Side-chain changes in a minibinder against a Sphingomonas DUF642 protein

The target was a DUF642 domain-containing protein from Sphingomonas.

Target sequence: MIRSIIAVGLAAIGLHAGTASAQNLVVNGSFETNTLGSGNYRDMLVGSSDLPGWTIIGPSGTHISQVDRNYAGNAGYTFPAQDGLLWVDLAGYSDNAADGVQQTVATMIGASYDFNFYLGNVSGGAFGTQSLVNVVLNGVSFSCVNTTQTQNLTWQPCGRSFVATSATTTFSISNGDPTSDYSSAIDNVVLQLSATQPGGVPEPATWASIIVGFGAMGGVLRRRKRDAMALA

Starting minibinder sequence: LEAQSDLSLDALRRARRSYRDGDGDSPELKALERALAKMLAYGDTPDEAADRVEAMTRQLGGNPSDEDLEFVREIARRVAA

Structure prediction before any mutation:
């Protein structure tokens, strides 16, 4: 697959040659770094280090939960993870406050990135009617909502692309409706370099100002392909 | 202070007073009941849910008495019924 994409993508990308730039920049994006044991969950205070790689944000004294996919509700609920074993419930039971998770990652100014995650919902009883989250991504806010009525945790994608404006990018995902949303499930958070960059396909022609700007980072491959560097 | 958790020791003690006074509309009692209901829906037994409330109360700096903990267990059992 990667080698096939590289062969096809030489016209579309300059880089999805399986390089580290295809890697997820989010540390612990699927919430799998720690373990809970099958069928467990735990509560994590705002400000604690309980979720490796993440800052847990929100009002002091409130908390979010980390949940194992095999946790089975007493009233016929099931809670499958979107990815792996564990997922995060931003609502916890401190549900009058908007709790969230935040990271800051290194980015290249002017490069395009894709930010994506999954938003899950269960409904009825203690879980309310929907899951709504607010995302702040590089200072720009947007919301996602999952209104699927179900007792079996069901996931929908959420995300957007952006162009980095700084050497670091901060993002957060927070519970957005603490009065009616008692289960805002998130999983599989990914921030990665987009396959397509501003200025089009990374073919020889369109590219000089970005390539020169990344000359030290572009490495041997780009110097070989771009003969625009002052090595000559 | 005003941003105190619904599971702080002070919140639990206000919920207990309201419960004993027959005030079922108390915000503190309703918040405790909602938290316990969610834990039960996740699959906790009443005792497991009460143990989670105790753990969180202690993490918030409270030192709950046996009476505080028995109150939480009583509410957990009632919510589960």
């Amino acid at each position: 697959m990667i080698r096939s994409i590289i062969a096809v993508g030489l016209a579309a990308i300059g880089l999805h040659a399986g390089t580290a730039s295809a890697q997820n920049l989010v540390v612990n994006g699927s919430f799998e770094t720690n373990t809970l044991g099958s069928g467990n969950y735990r509560d994590m205070l705002v400000g604690s280090s309980d979720l490796p790689g993440w800052t847990i944000i929100g009002p002091s004294g409130t908390h979010i939960s980390q949940v194992d996919r095999n946790y089975a509700g007493n009233a016929g609920y099931t809670f499958p993870a979107q990815d792996g074993l564990l997922w995060v419930d931003l609502a916890g039971y401190s549900d009058n406050a908007a709790d969230g998770v935040q990271q800051t990652v290194a980015t290249m100014i002017g490069a395009s990135y894709d930010f994506n995650f999954y938003l899950g919902n269960v409904s009825g009883g203690a879980f309310g009617t929907q899951s709504l989250v607010n995302v702040v991504l590089n200072g720009v806010s947007f919301s996602c909502v999952n209104t699927t009525q179900t007792q079996n945790l069901t996931w929908q994608p959420c995300g957007r692309s952006f162009v980095a404006t700084s050497a670091t990018t901060t993002f957060s995902i927070s519970n957005g409706d603490p009065t009616s949303d008692y289960s805002s499930a998130i999983d599989n958070v990914v921030l990665q370099l987009s396959a397509t960059q501003p200025g089009g396909v990374p073919e020889p022609a369109t590219w000089a100002s970005i390539i020169v700007g990344f000359g030290a980072m572009g490495g041997v491959l780009r110097r070989r392909k771009r003969d625009a560097m002052a090595l000559a | 202070l005003e941003a105190q958790s619904d599971l702080s020791l002070d919140a639990l003690r206000r919920a207990r007073r309201s419960y004993r006074d027959g005030d079922g509309d108390s915000p503190e009692l309703k918040a405790l009941e909602r938290a316990l209901a969610k834990m039960l829906a996740y699959g906790d037994t009443p005792d497991e849910a009460a143990d989670r409330v105790e753990a969180m109360t202690r993490q918030l700096g409270g030192n709950p008495s046996d009476e505080d903990l028995e109150f939480v267990r009583e509410i957990a059992r009632r919510v589960a019924a």

All structures and outcomes described here were predicted by computation, and none rests on an affinity measurement.

The first variant, R52F in binder helix 3, was disfavored by the calculation, leaving the starting design as the incumbent. R52 had lain against target Y41 and hydrogen-bonded to both its backbone and its side chain. Phenylalanine cannot form those bonds, which may explain why the variant could not be placed reliably on the target.

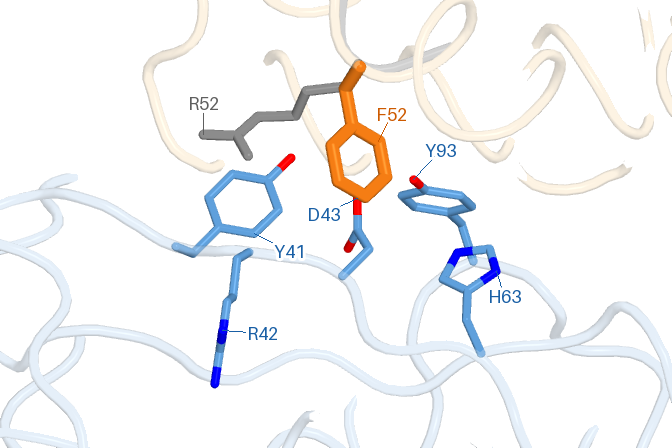
R52F, laid onto the earlier pose near target Y41, D43 and Y93, with the old side chain gray, the new one orange and target residues blue. Dashes in these pictures mark polar contacts in a single prediction; a bond that most other predictions lack is treated as absent in the text.

L36F, in helix 2, was predicted to be very helpful and became the incumbent. Neither side chain touched the target consistently, so the contacts did not explain the gain. An effect on the binder's own packing was one possibility.

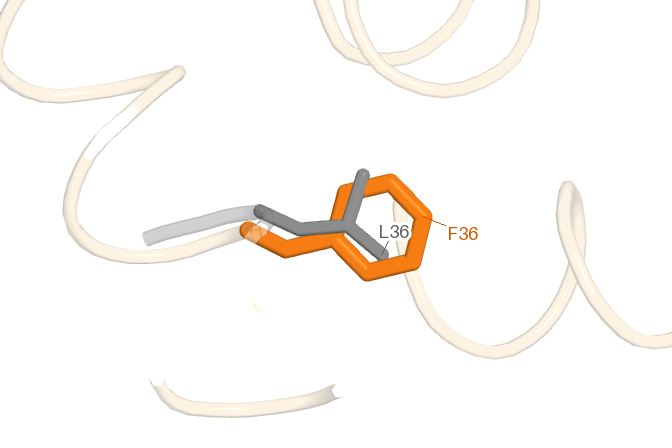
L36F, with no target residue close enough to be drawn.

D6S in the N-terminal loop, together with A35V in helix 2, was computed to be highly unfavorable. Binder residue 6 stayed at the fringe of the interface near target D95. A35 had rested against target Y93 and S94, whereas valine kept only Y93. A branched side chain may have fitted poorly there, although the pairing left the cause uncertain.

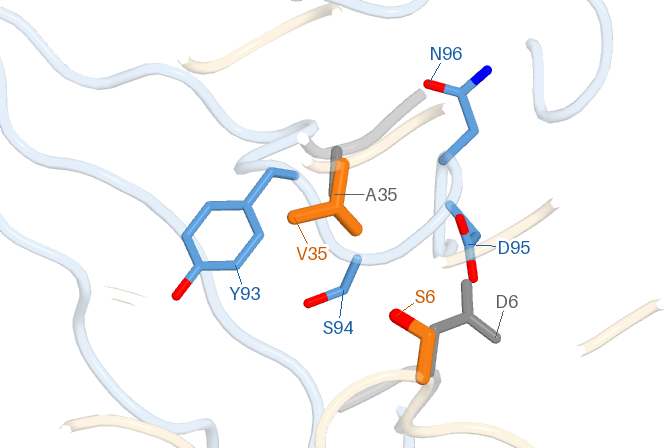
A35V and D6S beside target Y93, S94, D95 and N96.

The calculation strongly disfavored the combination of A41H in helix 2 and Q59I in helix 3. A41 had shared a backbone hydrogen bond with target N74 and touched target F127, while Q59 had leaned on target L45. The variant had no dependable binding geometry, and neither change could be blamed separately.

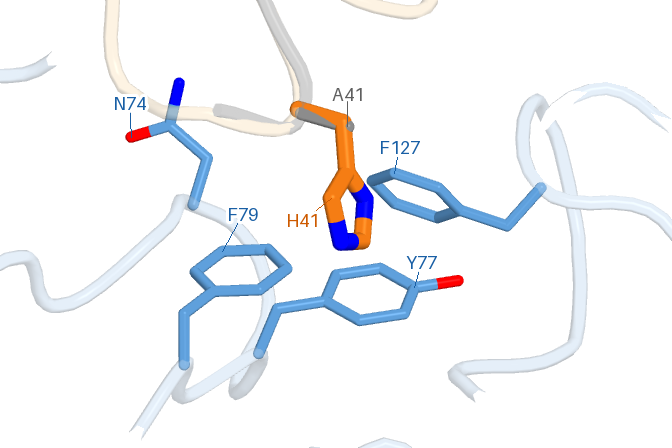
A41H, laid onto the earlier pose near target N74, Y77, F79 and F127.

L7N in the N-terminal loop and Q59R in helix 3 were jointly predicted to be helpful, and both were carried forward. L7 had packed against target Y93 and S94; asparagine instead hydrogen-bonded to target H63 and S94. R59 preserved the contact with target L45 and added a salt bridge to target D50. These polar interactions plausibly outweighed some packing lost elsewhere, but the share due to each change was unknown.

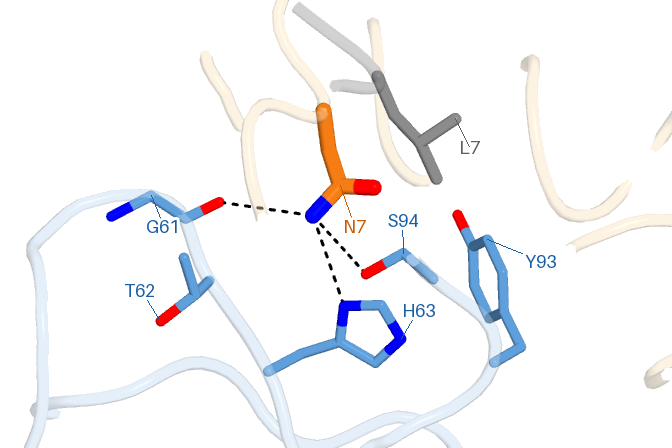
L7N among target G61, H63, Y93 and S94.

D44F, in the loop between helices 2 and 3, was computed to be very unfavorable. The aspartate had hydrogen-bonded to target N40 and Y41 and sat against the latter. With phenylalanine the model gave no trustworthy placement, suggesting that a hydrophobic ring could not stand in for those bonds.

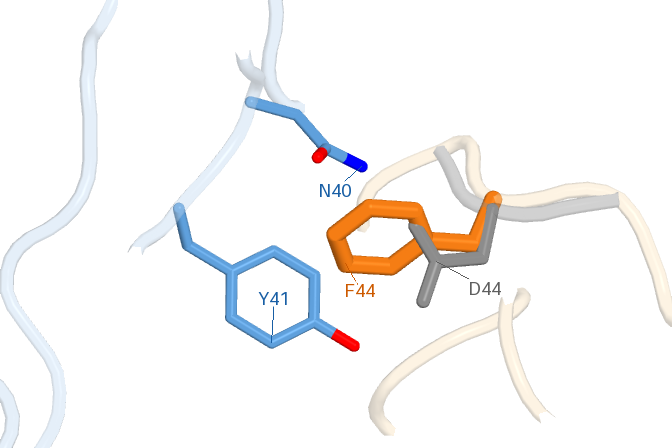
D44F, laid onto the earlier pose beside target N40 and Y41.

Q4Y, in the N-terminal loop, was predicted to be harmless but essentially neutral, and it was not adopted. Glutamine had only grazed target D95 and N96, while tyrosine settled against both and against target A97. The added contact brought no evident advantage.

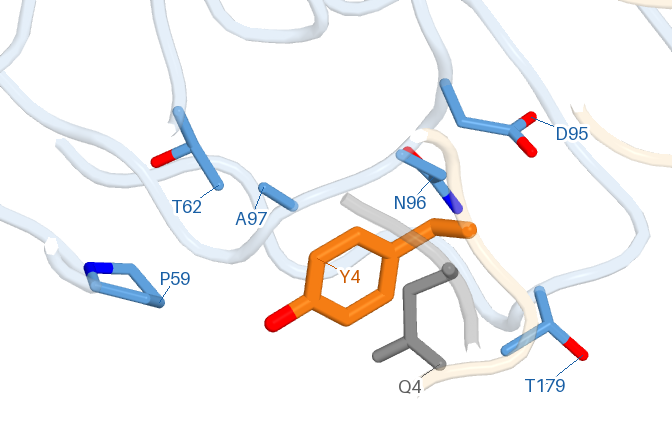
Q4Y near target D95, N96 and A97.

The calculation favored D6A, in the same loop, and this variant became the incumbent. D6 had made no persistent target contact, but the backbone of A6 hydrogen-bonded to target D95. Removing a negative charge may have let the loop approach that acidic residue. D6S had also removed the charge, but A35V could have masked any benefit.

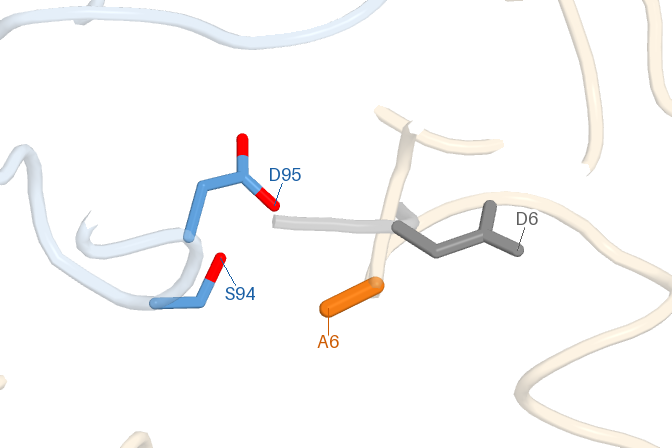
D6A beside target S94 and D95.

D44G, in the loop after helix 2, was predicted to be very harmful. The hydrogen bonds from residue 44 to target N40 and Y41 disappeared, and neighboring binder Y42 lost its contacts with target N40, V67 and G73. The backbone of binder residues 42 to 44 bonded to target Y71 instead. Together with D44F, this suggested that the aspartate's polar group held the loop in a useful position.

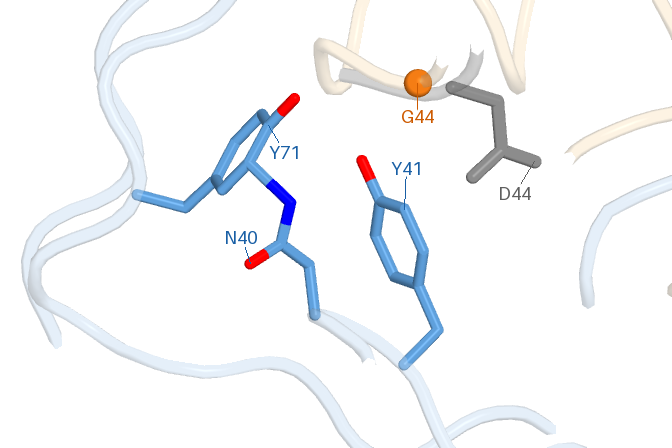
D44G with target N40, Y41 and Y71.

A41R, near the end of helix 2, was computed to be unfavorable. Arginine retained alanine's backbone bond to target N74 and its packing with target Y77 and F127, so local contacts did not account for the result. Farther away, binder A6 lost its bond to target D95, and binder M56 parted from target L45.

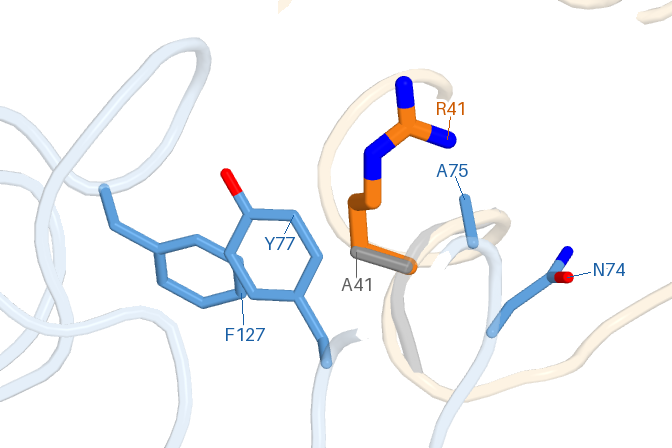
A41R near target N74, Y77 and F127.

Y42L, at the end of helix 2, was disfavored by the calculation. The tyrosine had nestled among target Y41, V67, F79, W87 and F127 and hydrogen-bonded to target D89. Leucine kept the backbone bonds to target N40 and G73 but packed only against Y41 and F79. Being smaller and lacking a hydroxyl, it probably left this largely aromatic pocket underfilled.

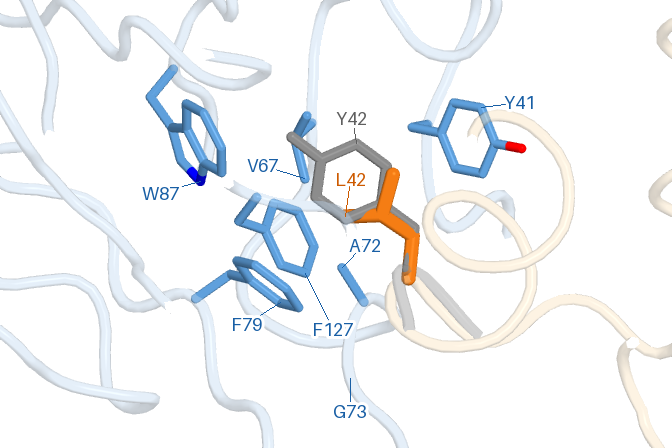
Y42L among target Y41, V67, F79, W87 and F127.

Combining A41E in helix 2 with L60F in helix 3 was predicted to be very harmful. A41 had adjoined target N74, Y77 and F127, and L60 had covered target L45 and G61. No reliable complex emerged for the variant. A carboxylate beside aromatic rings or extra bulk at position 60 could have been responsible.

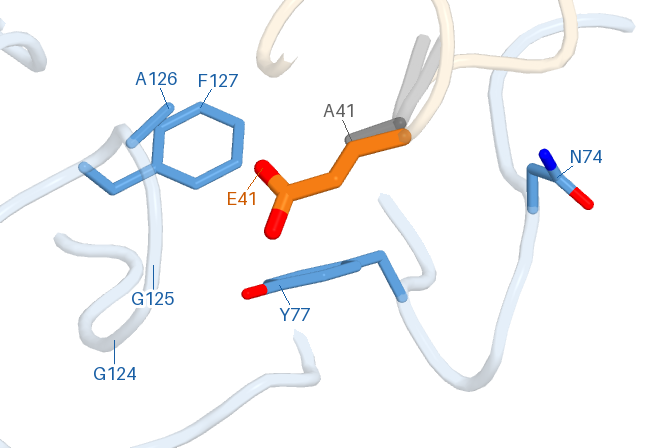
A41E, laid onto the earlier pose near target N74, Y77 and F127.

The calculation strongly disfavored K38G in helix 2. The lysine had formed a salt bridge with target D89, hydrogen-bonded to the backbones of target G92 and Y182, and run alongside target Y93 and F127. Glycine merely brushed Y182. Losing this network was the likely cause, and glycine may also have loosened the helix.

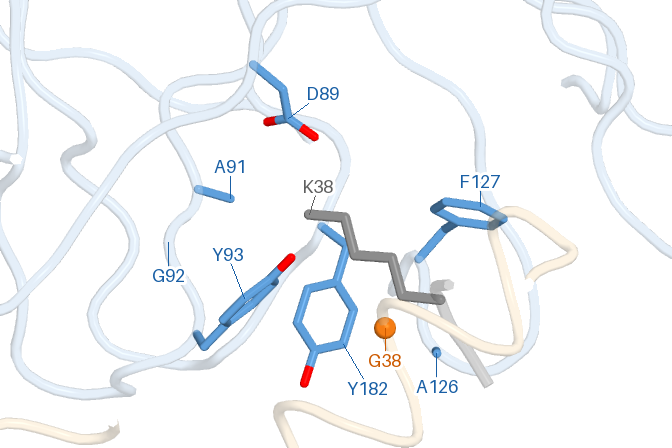
K38G with target D89, G92, Y93, F127 and Y182.

K38Y in helix 2, paired with V53L in helix 3, was computed to be highly unfavorable. Tyrosine hydrogen-bonded to target D89 and contacted target G92, Y93 and Y182, but lacked lysine's salt bridge and its bonds to the target backbone. Binder residue 53 hardly reached target Y93 in either form. The site appeared to prefer a positive charge, though V53L could have contributed.

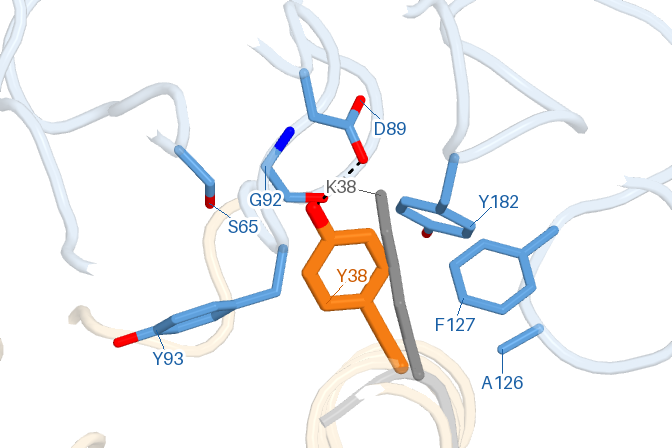
K38Y with target D89, G92, Y93 and Y182.

Q4L in the N-terminal loop with R59E in helix 3 was predicted to be harmful. Binder residue 4 went from marginal contact to none that persisted. E59 still lay against target L45 but gave up arginine's salt bridge to target D50 and its bond to the backbone of target D43. Charge reversal near these acidic residues was the likelier cause, although it was not tested alone.

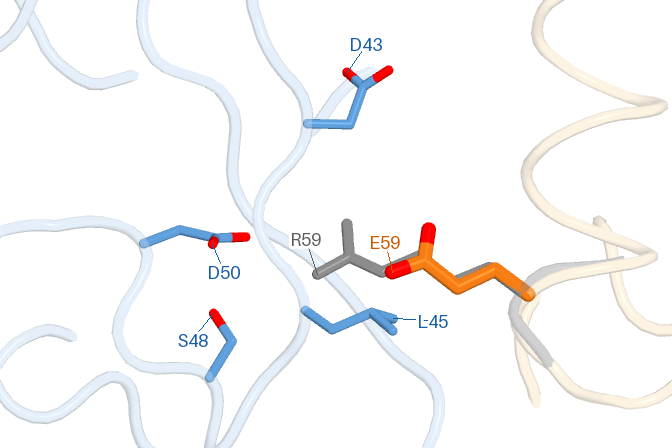
R59E near target D43, L45, S48 and D50.

The pair Q4I and L60N, in the N-terminal loop and helix 3, was disfavored by the calculation. I4 only skimmed target S94 and D95. N60 stayed against target G61 and bonded to its backbone, but both it and binder M56 lost contact with target L45. Reduced hydrophobic cover of L45 may have mattered, though the two changes were not separated.

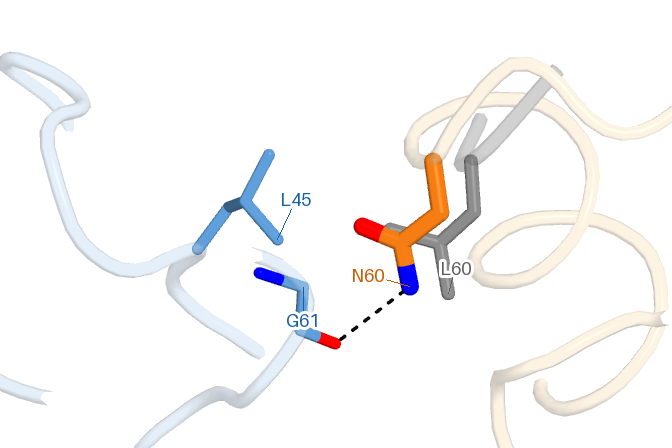
L60N beside target L45 and G61.

L1A at the N terminus and A35M in helix 2 were together computed to be very unfavorable. Binder residue 1 lost a glancing contact with target S60. M35, like V35 earlier, kept target Y93 but lost target S94, again hinting at limited room at this position.

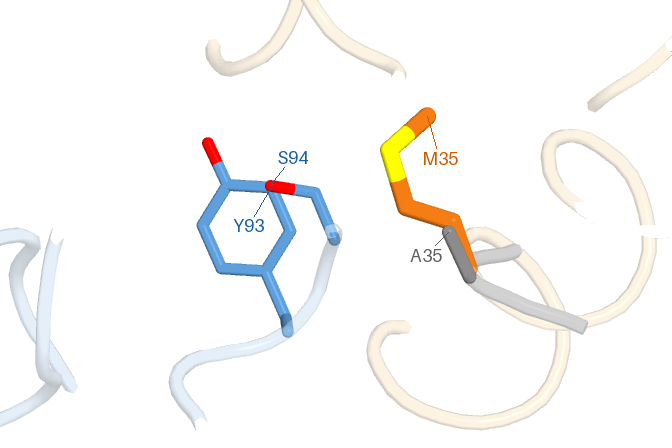
A35M beside target Y93 and S94.

The best design overall carried D6A, L7N, L36F and Q59R. The calculation strongly favored it over the starting design, and its interface was predicted with confidence.

Final minibinder sequence: LEAQSANSLDALRRARRSYRDGDGDSPELKALERAFAKMLAYGDTPDEAADRVEAMTRRLGGNPSDEDLEFVREIARRVAA

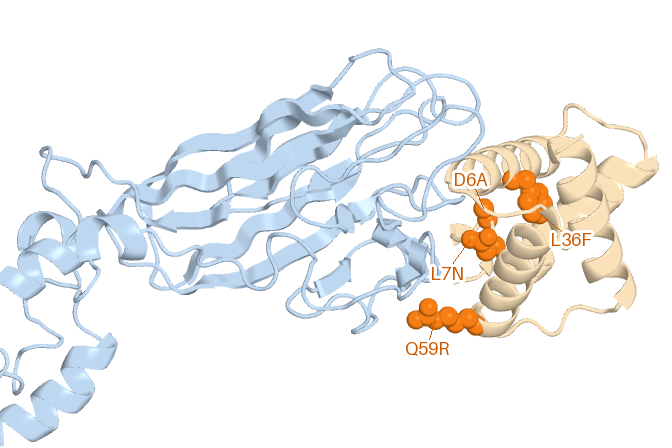
The final complex, with the target pale blue, the binder pale orange and side chains that differ from the start as orange spheres.

Overall, the predictions favored a binder anchored by helix 2 and the following loop: lysine at 38 to pair with target D89, tyrosine at 42 to fill the aromatic pocket, and aspartate at 44 to bond with target N40 and Y41. On helix 3 they favored arginine at 52, against target Y41 and D43. Paired changes more tentatively supported arginine at 59 near target D50, leucine at 60 over target L45, and asparagine at 7 near target S94. Alanine at 6 and phenylalanine at 36 were each favored, the latter without steady target contact. Alanine was also preferred to every larger residue tried at 35 and 41, although only A41R was tested alone. The changes to avoid, by these predictions, were adding bulk at those two alanines, making position 59 acidic, and removing the charged or hydrogen-bonding groups at 38, 42, 44 and 52.